# Tuning an antibody Fv against accessory regulator V

The target, accessory regulator V from Mammaliicoccus: MAEGFNESIQEMVNYENKLTSLKNEKRLSLVDFIILEEIYRSEEITIREILNGKLTELYSRPSNIGTNLAKLYRKGLLKKYRSESDERKVYYYMEDKQKENYVEMVKDI

The starting antibody: VH: QVQLQESGPGLVKPSQTLSLTCSFSGFSHRTSLVEIGWIRQPSGKGLEWLAHIDSDDDTYYNPSLKSRLTISKDTSKNQVSLKITSVTAADTAVYFCARTFPGSTIFASWGQGTLVTVSS VL: DIQMTQSTSSLSASVGDRVTITCRASQSIGYKLNWYQQKPGKAVKLLIYWLRILQSGVPSRFSGSGSGTDYTLTISSLQQEDFATYFCQQFYSTSLTFGQGTKLEIK

Predicted starting complex, target first:
């Protein structure tokens, strides 16, 4: 009795191909997508909150994400503002149009 | 915590202008960027959106009421005001103000509401 | 204007029941739907935004789903404190509209 190609392995290959295509086309890493998902799911969020959220659950040693946030901001995928009460604190968020664009980008993953 | 409180006249006579004020506080990190909407609820009925003012002071109105509505913001007093001209008994309702998410029309925090009755 | 219809004005259920509240839009609104909870004498509370995102502090027994024009709010195991009126709201259009509300009564 012949067994077909393993479905779990096929799924992993399919996901890797999708990620490679997104990386080449959009120049976004998996860490970038985790950050975007955390911002999408929030009214507004700080770097500390992103680091203490899903990113830490998924990676044993999360790196400094300042560079990722700067790239995502330059690409127009999120917005930011400085706290009026503590100018050292920056809040990241998506407006409705940015959330809409994000949903469209990830619906085919 | 963000707090919102509506204030209004309680009783208004027909044909007069209804003036409402939303005072907000507890918003320590982006007070100048606060976005406020107004929603009303006639007794025993649903919610009806009236107006919204965003962080750039752009204004948006319910099209069916637009000719009678004016929303304005006074950031020095942490207040947003709504005026409704030429009121009738149909304007009798509980009036709520609510804060939205940044760049959005999602009503994240609501006041307790203030009852306005239009009666002669 | 986009009309939001909650065809059930009142619904009775027991503590522990799975409850589904429906909302229909007059056109496709995609993910741009919110759910609110209103209790007598209390401020209206945002429960769910962007179709399925739970607001901070909302219990995980609440969930949202739907697509196109048909949307649902589900309470997986009804609690005593869930007695309230529930409203859907679309924000696809700049002319914001709410459903008429569904009053949830506990038997």
């Amino acid at each position: 009795m012949a067994e077909g190609f393993n479905e779990s392995i096929q799924e992993m290959v399919n996901y890797e191909n999708k990620l490679t295509s997104l990386k080449n086309e959009k120049r976004l890493s998996l860490v970038d997508f985790i950050i975007l998902e955390e911002i999408y799911r929030s009214e507004e969020i700080t770097i500390r909150e992103i680091l203490n959220g899903k990113l830490t659950e998924l990676y044993s040693r999360p790196s400094n994400i300042g560079t990722n946030l700067a790239k995502l901001y330059r690409k127009g995928l999120l917005k930011k503002y400085r706290s009026e009460s503590d100018e050292r604190k920056v809040y990241y968020y998506m407006e409705d149009k940015q959330k809409e664009n994000y949903v469209e980008m990830v619906k085919d993953i | 915590q963000v707090q919102l409180q509506e204030s209004g006249p309680g009783l208004v006579k027909p044909s007069q202008t209804l003036s409402l004020t939303c005072s907000f506080s507890g918003f320590s990190h982006r007070t100048s960027l606060v976005e406020i909407g107004w929603i009303r609820q006639p007794s025993g009925k649903g919610l009806e959106w009236l107006a919204h003012i965003d962080s750039d002071d752009d204004t948006y109105y319910n099209p069916s009421l637009k000719s009678r509505l004016t929303i304005s913001k006074d950031t020095s007093k942490n207040q947003v005001s709504l005026k409704i001209t030429s009121v009738t008994a149909a304007d009798t309702a509980v009036y709520f103000c609510a804060r939205t998410f940044p760049g959005s029309t999602i009503f994240a925090s609501w006041g307790q509401g203030t009852l306005v009755t239009v009666s002669s | 204007d986009i009309q939001m219809t909650q065809s059930t004005s009142s619904l009775s259920a027991s503590v522990g029941d799975r409850v589904t509240i429906t909302c229909r839009a007059s056109q496709s609104i995609g993910y741009k739907l919110n759910w609110y909870q209103q209790k007598p004498g209390k401020a209206v509370k945002l429960l769910i935004y962007w179709l399925r995102i739970l607001q901070s502090g909302v219990p995980s027994r609440f969930s949202g789903s739907g697509s196109g024009t048909d949307y649902t709010l589900t309470i997986s195991s009804l609690q005593q404190e869930d007695f309230a009126t529930y409203f859907c709201q679309q924000f696809y259009s700049t002319s914001l509209t709410f459903g008429q509300g569904t009053k949830l009564e506990i038997k």

The site combined a strand surface (Tyr81, Tyr91, Tyr93), acidic loop residues (Glu43, Glu44, Glu84) and helical stretches (Tyr40, Arg41 and Asp96 to Val103). Antibody residues are labelled heavy or light, unlabelled ones are the target's, and numbering runs sequentially along each chain. All structures and binding outcomes were computed, not measured.

A script chose the substitutions, and each variant was built on and compared with the incumbent, the best design so far.

## CDR-L2 and CDR-H1

The first variant, light p.Trp50Arg with p.Ile53Met, scored below the starting design. Light Trp50 had hydrogen-bonded to Asp96 and lain against Lys99 and Glu100, while light Ile53 touched Tyr40 and Arg41. The antibody now sat differently, its arginine paired with Glu84 and its methionine without a lasting partner. The new salt bridge apparently could not replace that packing.

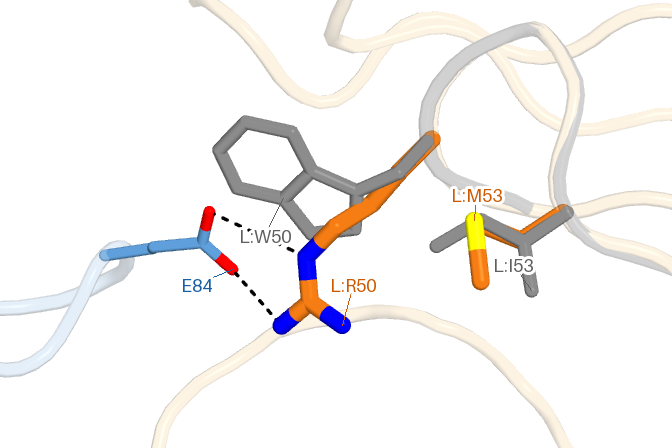
Light p.Trp50Arg and p.Ile53Met with target Glu84 in the new pose, with old side chains overlaid in gray, new ones orange and the target blue. Each close-up shows one of several predicted models, with close polar atoms joined by dashes; the text counts only contacts that most of the models share.

Heavy p.His29Tyr, p.Phe101Tyr and p.Ala108Tyr made a far poorer predicted binder, with no reliable placement on the target. Heavy His29 had nestled among Tyr81, Ser83 and Tyr91 while hydrogen-bonding to Glu44, an arrangement a longer tyrosine may not fit. The other two positions bordered Glu43.

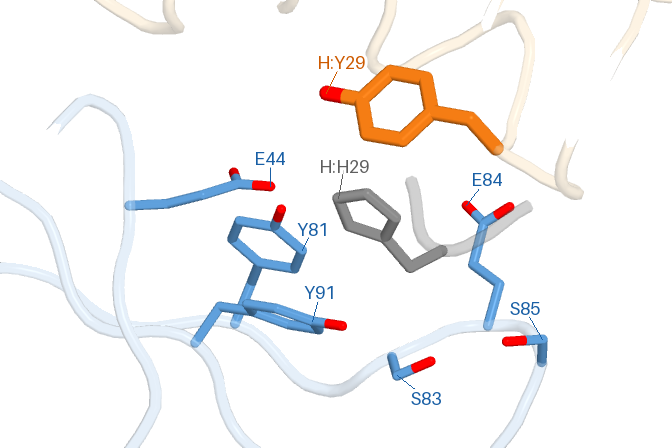
Heavy p.His29Tyr, overlaid on the earlier pose, with Glu44, Tyr81 and Tyr91.

With heavy p.Ser28Pro, p.Asp56Glu and p.Asp57Leu, predicted binding was much stronger, and this variant became the incumbent. The proline gave up a backbone hydrogen bond to Ser85, and neither CDR-H2 position held the target. Elsewhere, the heavy Thr105 backbone gained a bond to Asp96, and light Lys32 settled against Glu100. Proline may have stiffened CDR-H1, or shedding a negative charge may have suited the acidic site.

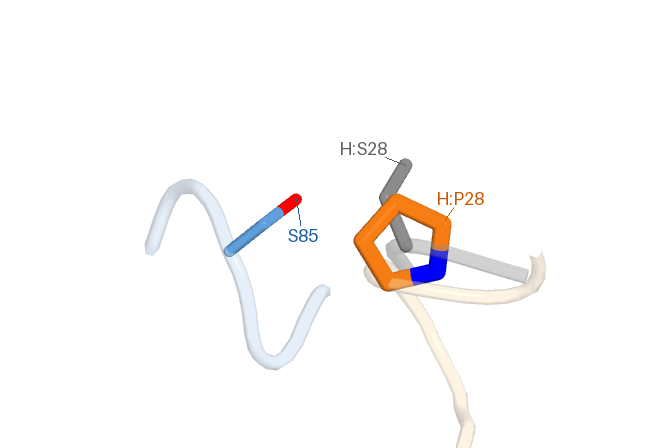
Heavy p.Ser28Pro with Ser85.

Heavy p.His29Thr and p.Thr31Arg, together with light p.Trp50Glu, scored far below the new incumbent. No dependable pose emerged. Heavy Thr31 had bonded to Glu84 through its backbone, whereas the other two substitutions removed well-packed rings. The glutamate may also have been repelled by Asp96 and Glu100.

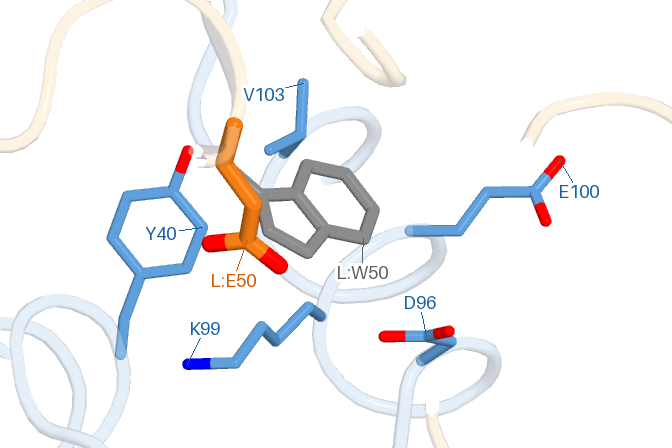
Light p.Trp50Glu, overlaid on the earlier pose, with Asp96, Lys99 and Glu100.

Predicted binding was much weaker with heavy p.Arg30Tyr, p.Thr31Asp, p.Leu33Met and p.Thr100His. Heavy positions 30 and 33 still rested on Tyr81, but the arginine's salt bridges to Glu43 and Glu44 gave way to a hydrogen bond to Glu43. Light Trp50 also lost its bond to Asp96. Removing a positive charge and adding a negative one probably suited these glutamates poorly.

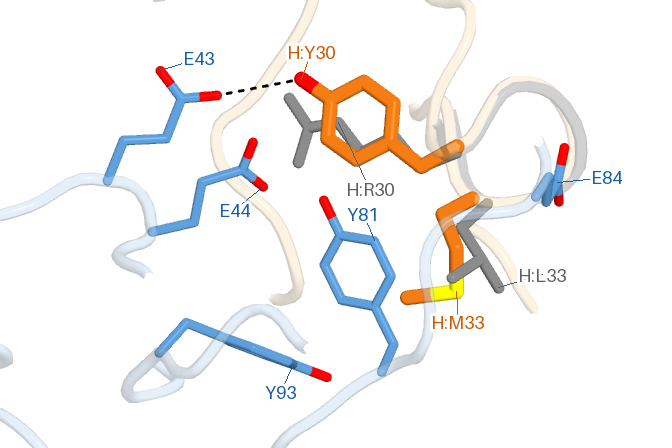
Heavy p.Arg30Tyr and p.Leu33Met with Glu43, Glu44 and Tyr81.

## Around Glu84 and Asp96

The variant carrying heavy p.Pro28Lys, p.Ser32Tyr, p.Phe101Tyr and p.Ser104Asn scored far below the incumbent, and its position was uncertain. Heavy Ser32 and heavy Ser104 had hydrogen-bonded to Glu84 and Asp96, respectively. Small hydroxyl side chains can approach carboxylates closely, and the larger replacements may have lacked room.

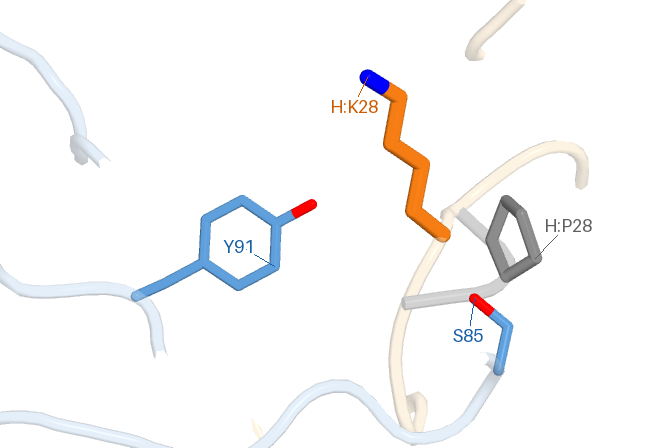
Heavy p.Pro28Lys, overlaid on the earlier pose, with Ser85 and Tyr91.

Combining heavy p.His29Trp and p.Ser32Arg with light p.Trp50Met gave a much poorer predicted binder. It yielded no trustworthy complex. Added bulk near Tyr81 and Glu84 was one plausible cause, and losing the indole that bonded to Asp96 was another.

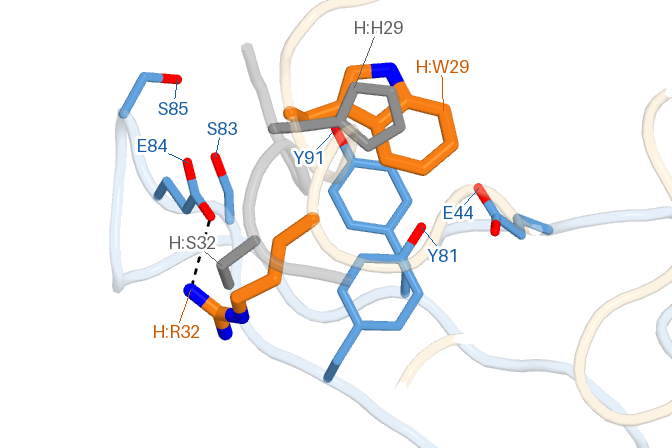
Heavy p.His29Trp and p.Ser32Arg with Glu44, Tyr81 and Glu84.

Light p.Tyr31Trp, p.Trp50Met and p.Phe91Lys left predicted binding far weaker and the pose unresolved. The original aromatic side chains had covered a target helix, with light Tyr31 on Val103, light Phe91 on Asp96 and light Trp50 along Asp96, Lys99 and Glu100. Flexible methionine and lysine probably could not reproduce those flat surfaces.

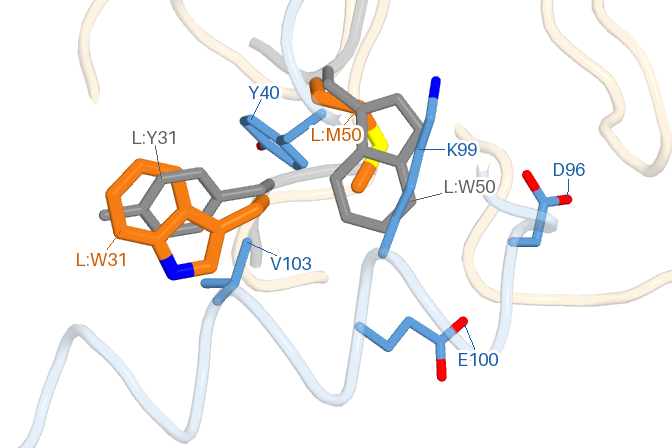
Light p.Trp50Met and p.Tyr31Trp with Asp96, Glu100 and Val103.

## CDR-H3 and the strand tyrosines

Heavy p.Thr31Pro, p.Thr100Phe and p.Pro102Leu scored about level with the incumbent and were not kept. Heavy Pro102 had touched Glu43 and Tyr93, whereas leucine lay against Tyr81 and Tyr93. Heavy Pro31 leaned on Glu84 without the former backbone hydrogen bond, and heavy Phe100 only grazed Glu43. Gains and losses may have cancelled.

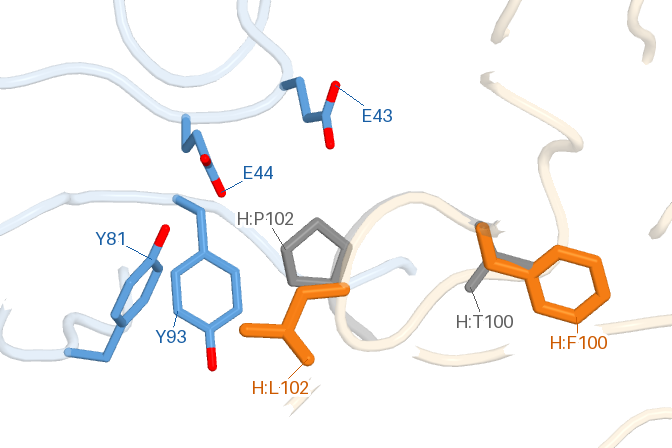
Heavy p.Pro102Leu and p.Thr100Phe with Glu43, Tyr81 and Tyr93.

Pairing heavy p.Pro102Leu with p.Thr59Lys produced a better predicted binder, which took over as incumbent. Leucine again spanned Tyr81 and Tyr93, a natural setting for a hydrophobic side chain, although heavy Thr105 lost its bond to Asp96. The lysine made no persistent contact, but its charge could have helped, so neither substitution earned sole credit.

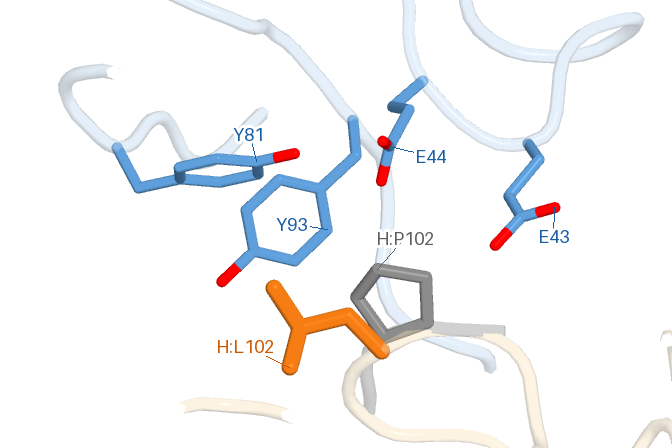
Heavy p.Pro102Leu with Tyr81 and Tyr93.

## The salt bridges

After heavy p.Ser32Gly and p.Arg99Tyr plus light p.Lys32Asp and p.Ile53Leu, predicted binding was far weaker. The antibody could not be placed with confidence. Heavy Arg99 had paired with Glu43 and light Lys32 with Glu100, so one attraction was removed and the other potentially reversed. The serine hydroxyl that met Glu84 was gone too.

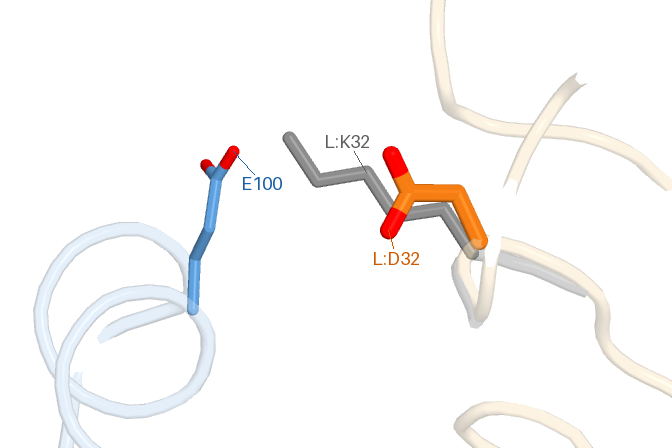
Light p.Lys32Asp, overlaid on the earlier pose, with Glu100.

Heavy p.Arg30Asn with light p.Tyr31Arg scored far below the incumbent, leaving no clear binding mode. Short, neutral asparagine was unlikely to replace an arginine that engaged Glu43, Glu44 and Tyr81 at once. The light-chain substitution also took away the ring that had covered Val103.

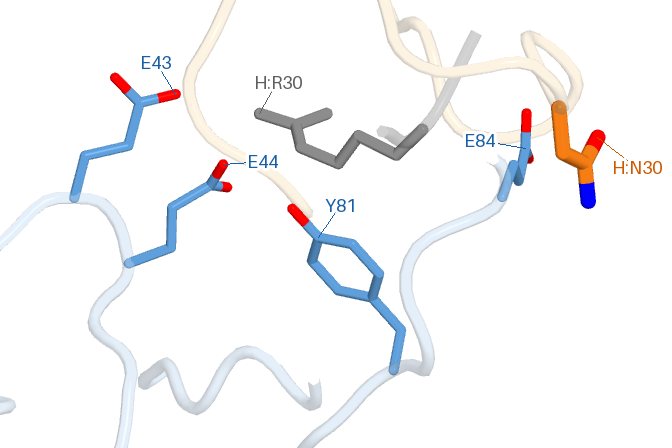
Heavy p.Arg30Asn, overlaid on the earlier pose, with Glu43, Glu44 and Tyr81.

A variant with heavy p.Arg30Phe, p.Leu102Pro and p.Thr105Lys and light p.Trp50His was a far poorer predicted binder, without a settled pose. Phenylalanine could form no salt bridges, the leucine spanning the tyrosines was gone, and histidine offered the helix less surface than tryptophan. Any of these could have contributed.

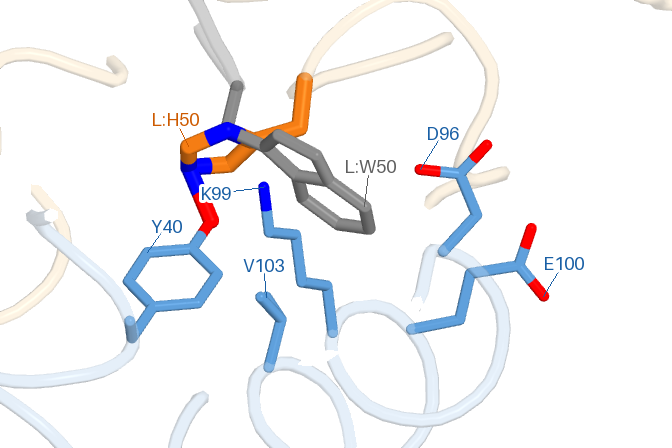
Light p.Trp50His with Asp96, Lys99, Glu100 and Val103.

## The rim and the acidic loops

Light p.Arg52Asn and p.Thr94Leu made predicted binding much weaker, and the modelled complex was unreliable. Neither original residue had steadily touched the target, so the contacts did not explain this result.

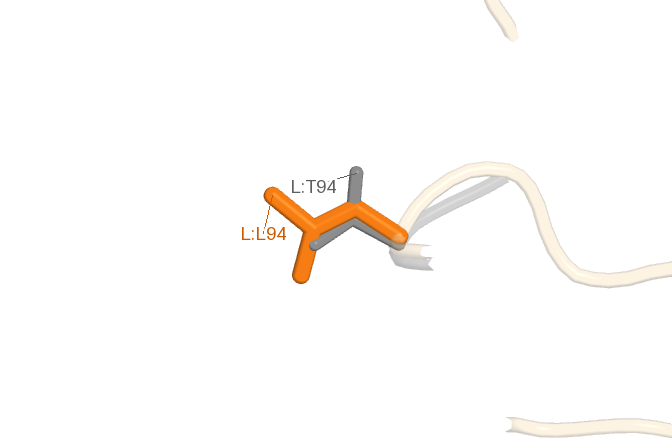
Light p.Thr94Leu, overlaid on the earlier pose, with no target residue near enough to draw.

Heavy p.Leu33His and p.Ile106Thr with light p.Ile29Val and p.Ser95Pro scored above the incumbent and replaced it. Heavy position 33 traded packing on Tyr81 for a hydrogen bond to Glu84, and heavy Thr105 regained its backbone bond to Asp96. A histidine donor plausibly suited the carboxylate. The other new residues made no lasting contact but may have adjusted the loops.

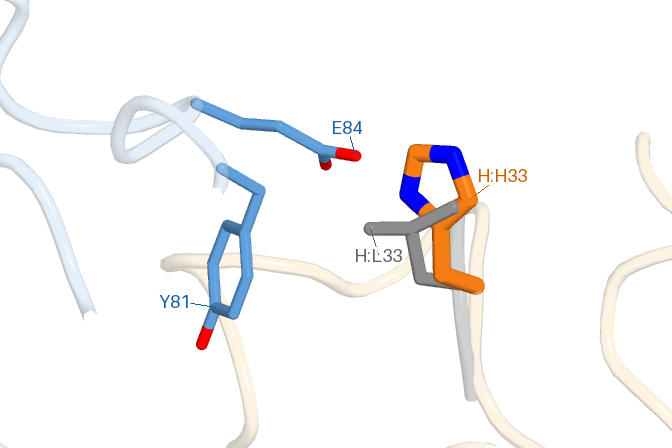
Heavy p.Leu33His with Tyr81 and Glu84.

With heavy p.Ser32Arg, p.Leu57Asp and p.Phe101Arg, the antibody was a poorer predicted binder. Heavy Arg32 formed a salt bridge to Glu84 and heavy Thr31 gained a hydrogen bond there, but heavy His33 lost its own. Heavy Arg101 kept contact with Glu43 and bonded to the Ser42 backbone, yet sat near the positive Lys99. That repulsion, or the restored aspartate, may have outweighed the new bonds.

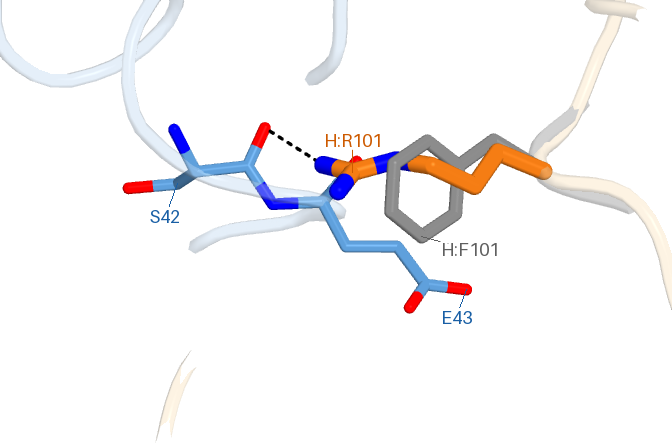
Heavy p.Phe101Arg with Ser42 and Glu43.

Heavy p.Arg99Phe and p.Phe101Leu scored far below the incumbent, with no convincing pose. Both original residues had engaged Glu43, one by charge and the other by packing. Losing the salt bridge was a likely cause, consistent with the earlier variant that put tyrosine at heavy position 99.

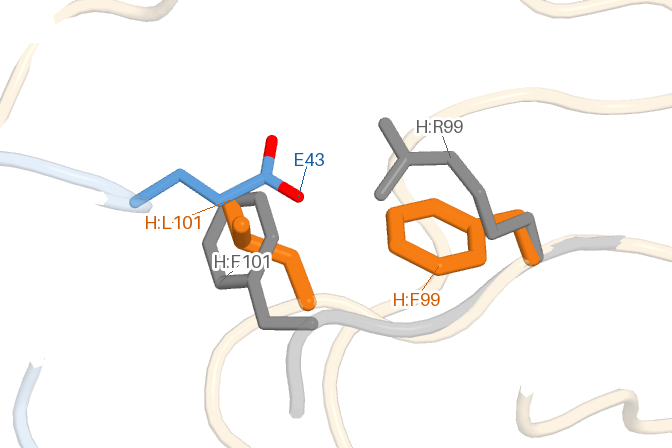
Heavy p.Phe101Leu and p.Arg99Phe, overlaid on the earlier pose, with Glu43.

## The whole interface

The best design carried heavy p.Ser28Pro, p.Leu33His, p.Asp56Glu, p.Asp57Leu, p.Thr59Lys, p.Pro102Leu and p.Ile106Thr, plus light p.Ile29Val and p.Ser95Pro. Its interface was modelled with confidence, and its predicted binding was far stronger than at the start.

Its sequence: VH: QVQLQESGPGLVKPSQTLSLTCSFSGFPHRTSHVEIGWIRQPSGKGLEWLAHIDSELDKYYNPSLKSRLTISKDTSKNQVSLKITSVTAADTAVYFCARTFLGSTTFASWGQGTLVTVSS VL: DIQMTQSTSSLSASVGDRVTITCRASQSVGYKLNWYQQKPGKAVKLLIYWLRILQSGVPSRFSGSGSGTDYTLTISSLQQEDFATYFCQQFYSTPLTFGQGTKLEIK

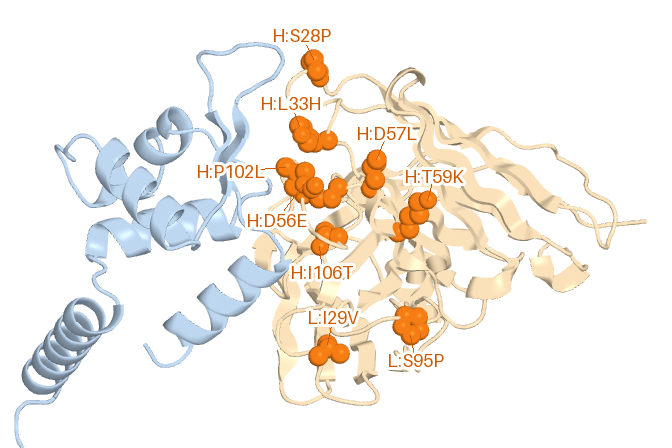
The final complex, with the target pale blue, the antibody pale orange and substituted side chains as orange spheres.

Every variant changed several residues, so lessons about single positions remained inferences. The predictions favored positive partners for the target's glutamates: heavy Arg30 for Glu43 and Glu44, heavy Arg99 for Glu43, and light Lys32 for Glu100. They also favored compact hydrogen-bond donors, with heavy Ser32 and heavy His33 at Glu84 and heavy Ser104 at Asp96, supported by backbone bonds from both loops.

For packing, the preferred designs placed heavy His29 and heavy Leu102 on the strand tyrosines, heavy Phe101 against Glu43, and the light-chain aromatics Tyr31, Trp50 and Phe91 along the helix. The predictions argued against removing the salt bridges, replacing light Trp50 or heavy His29, enlarging heavy Ser32, and bringing new negative charge to this acidic site.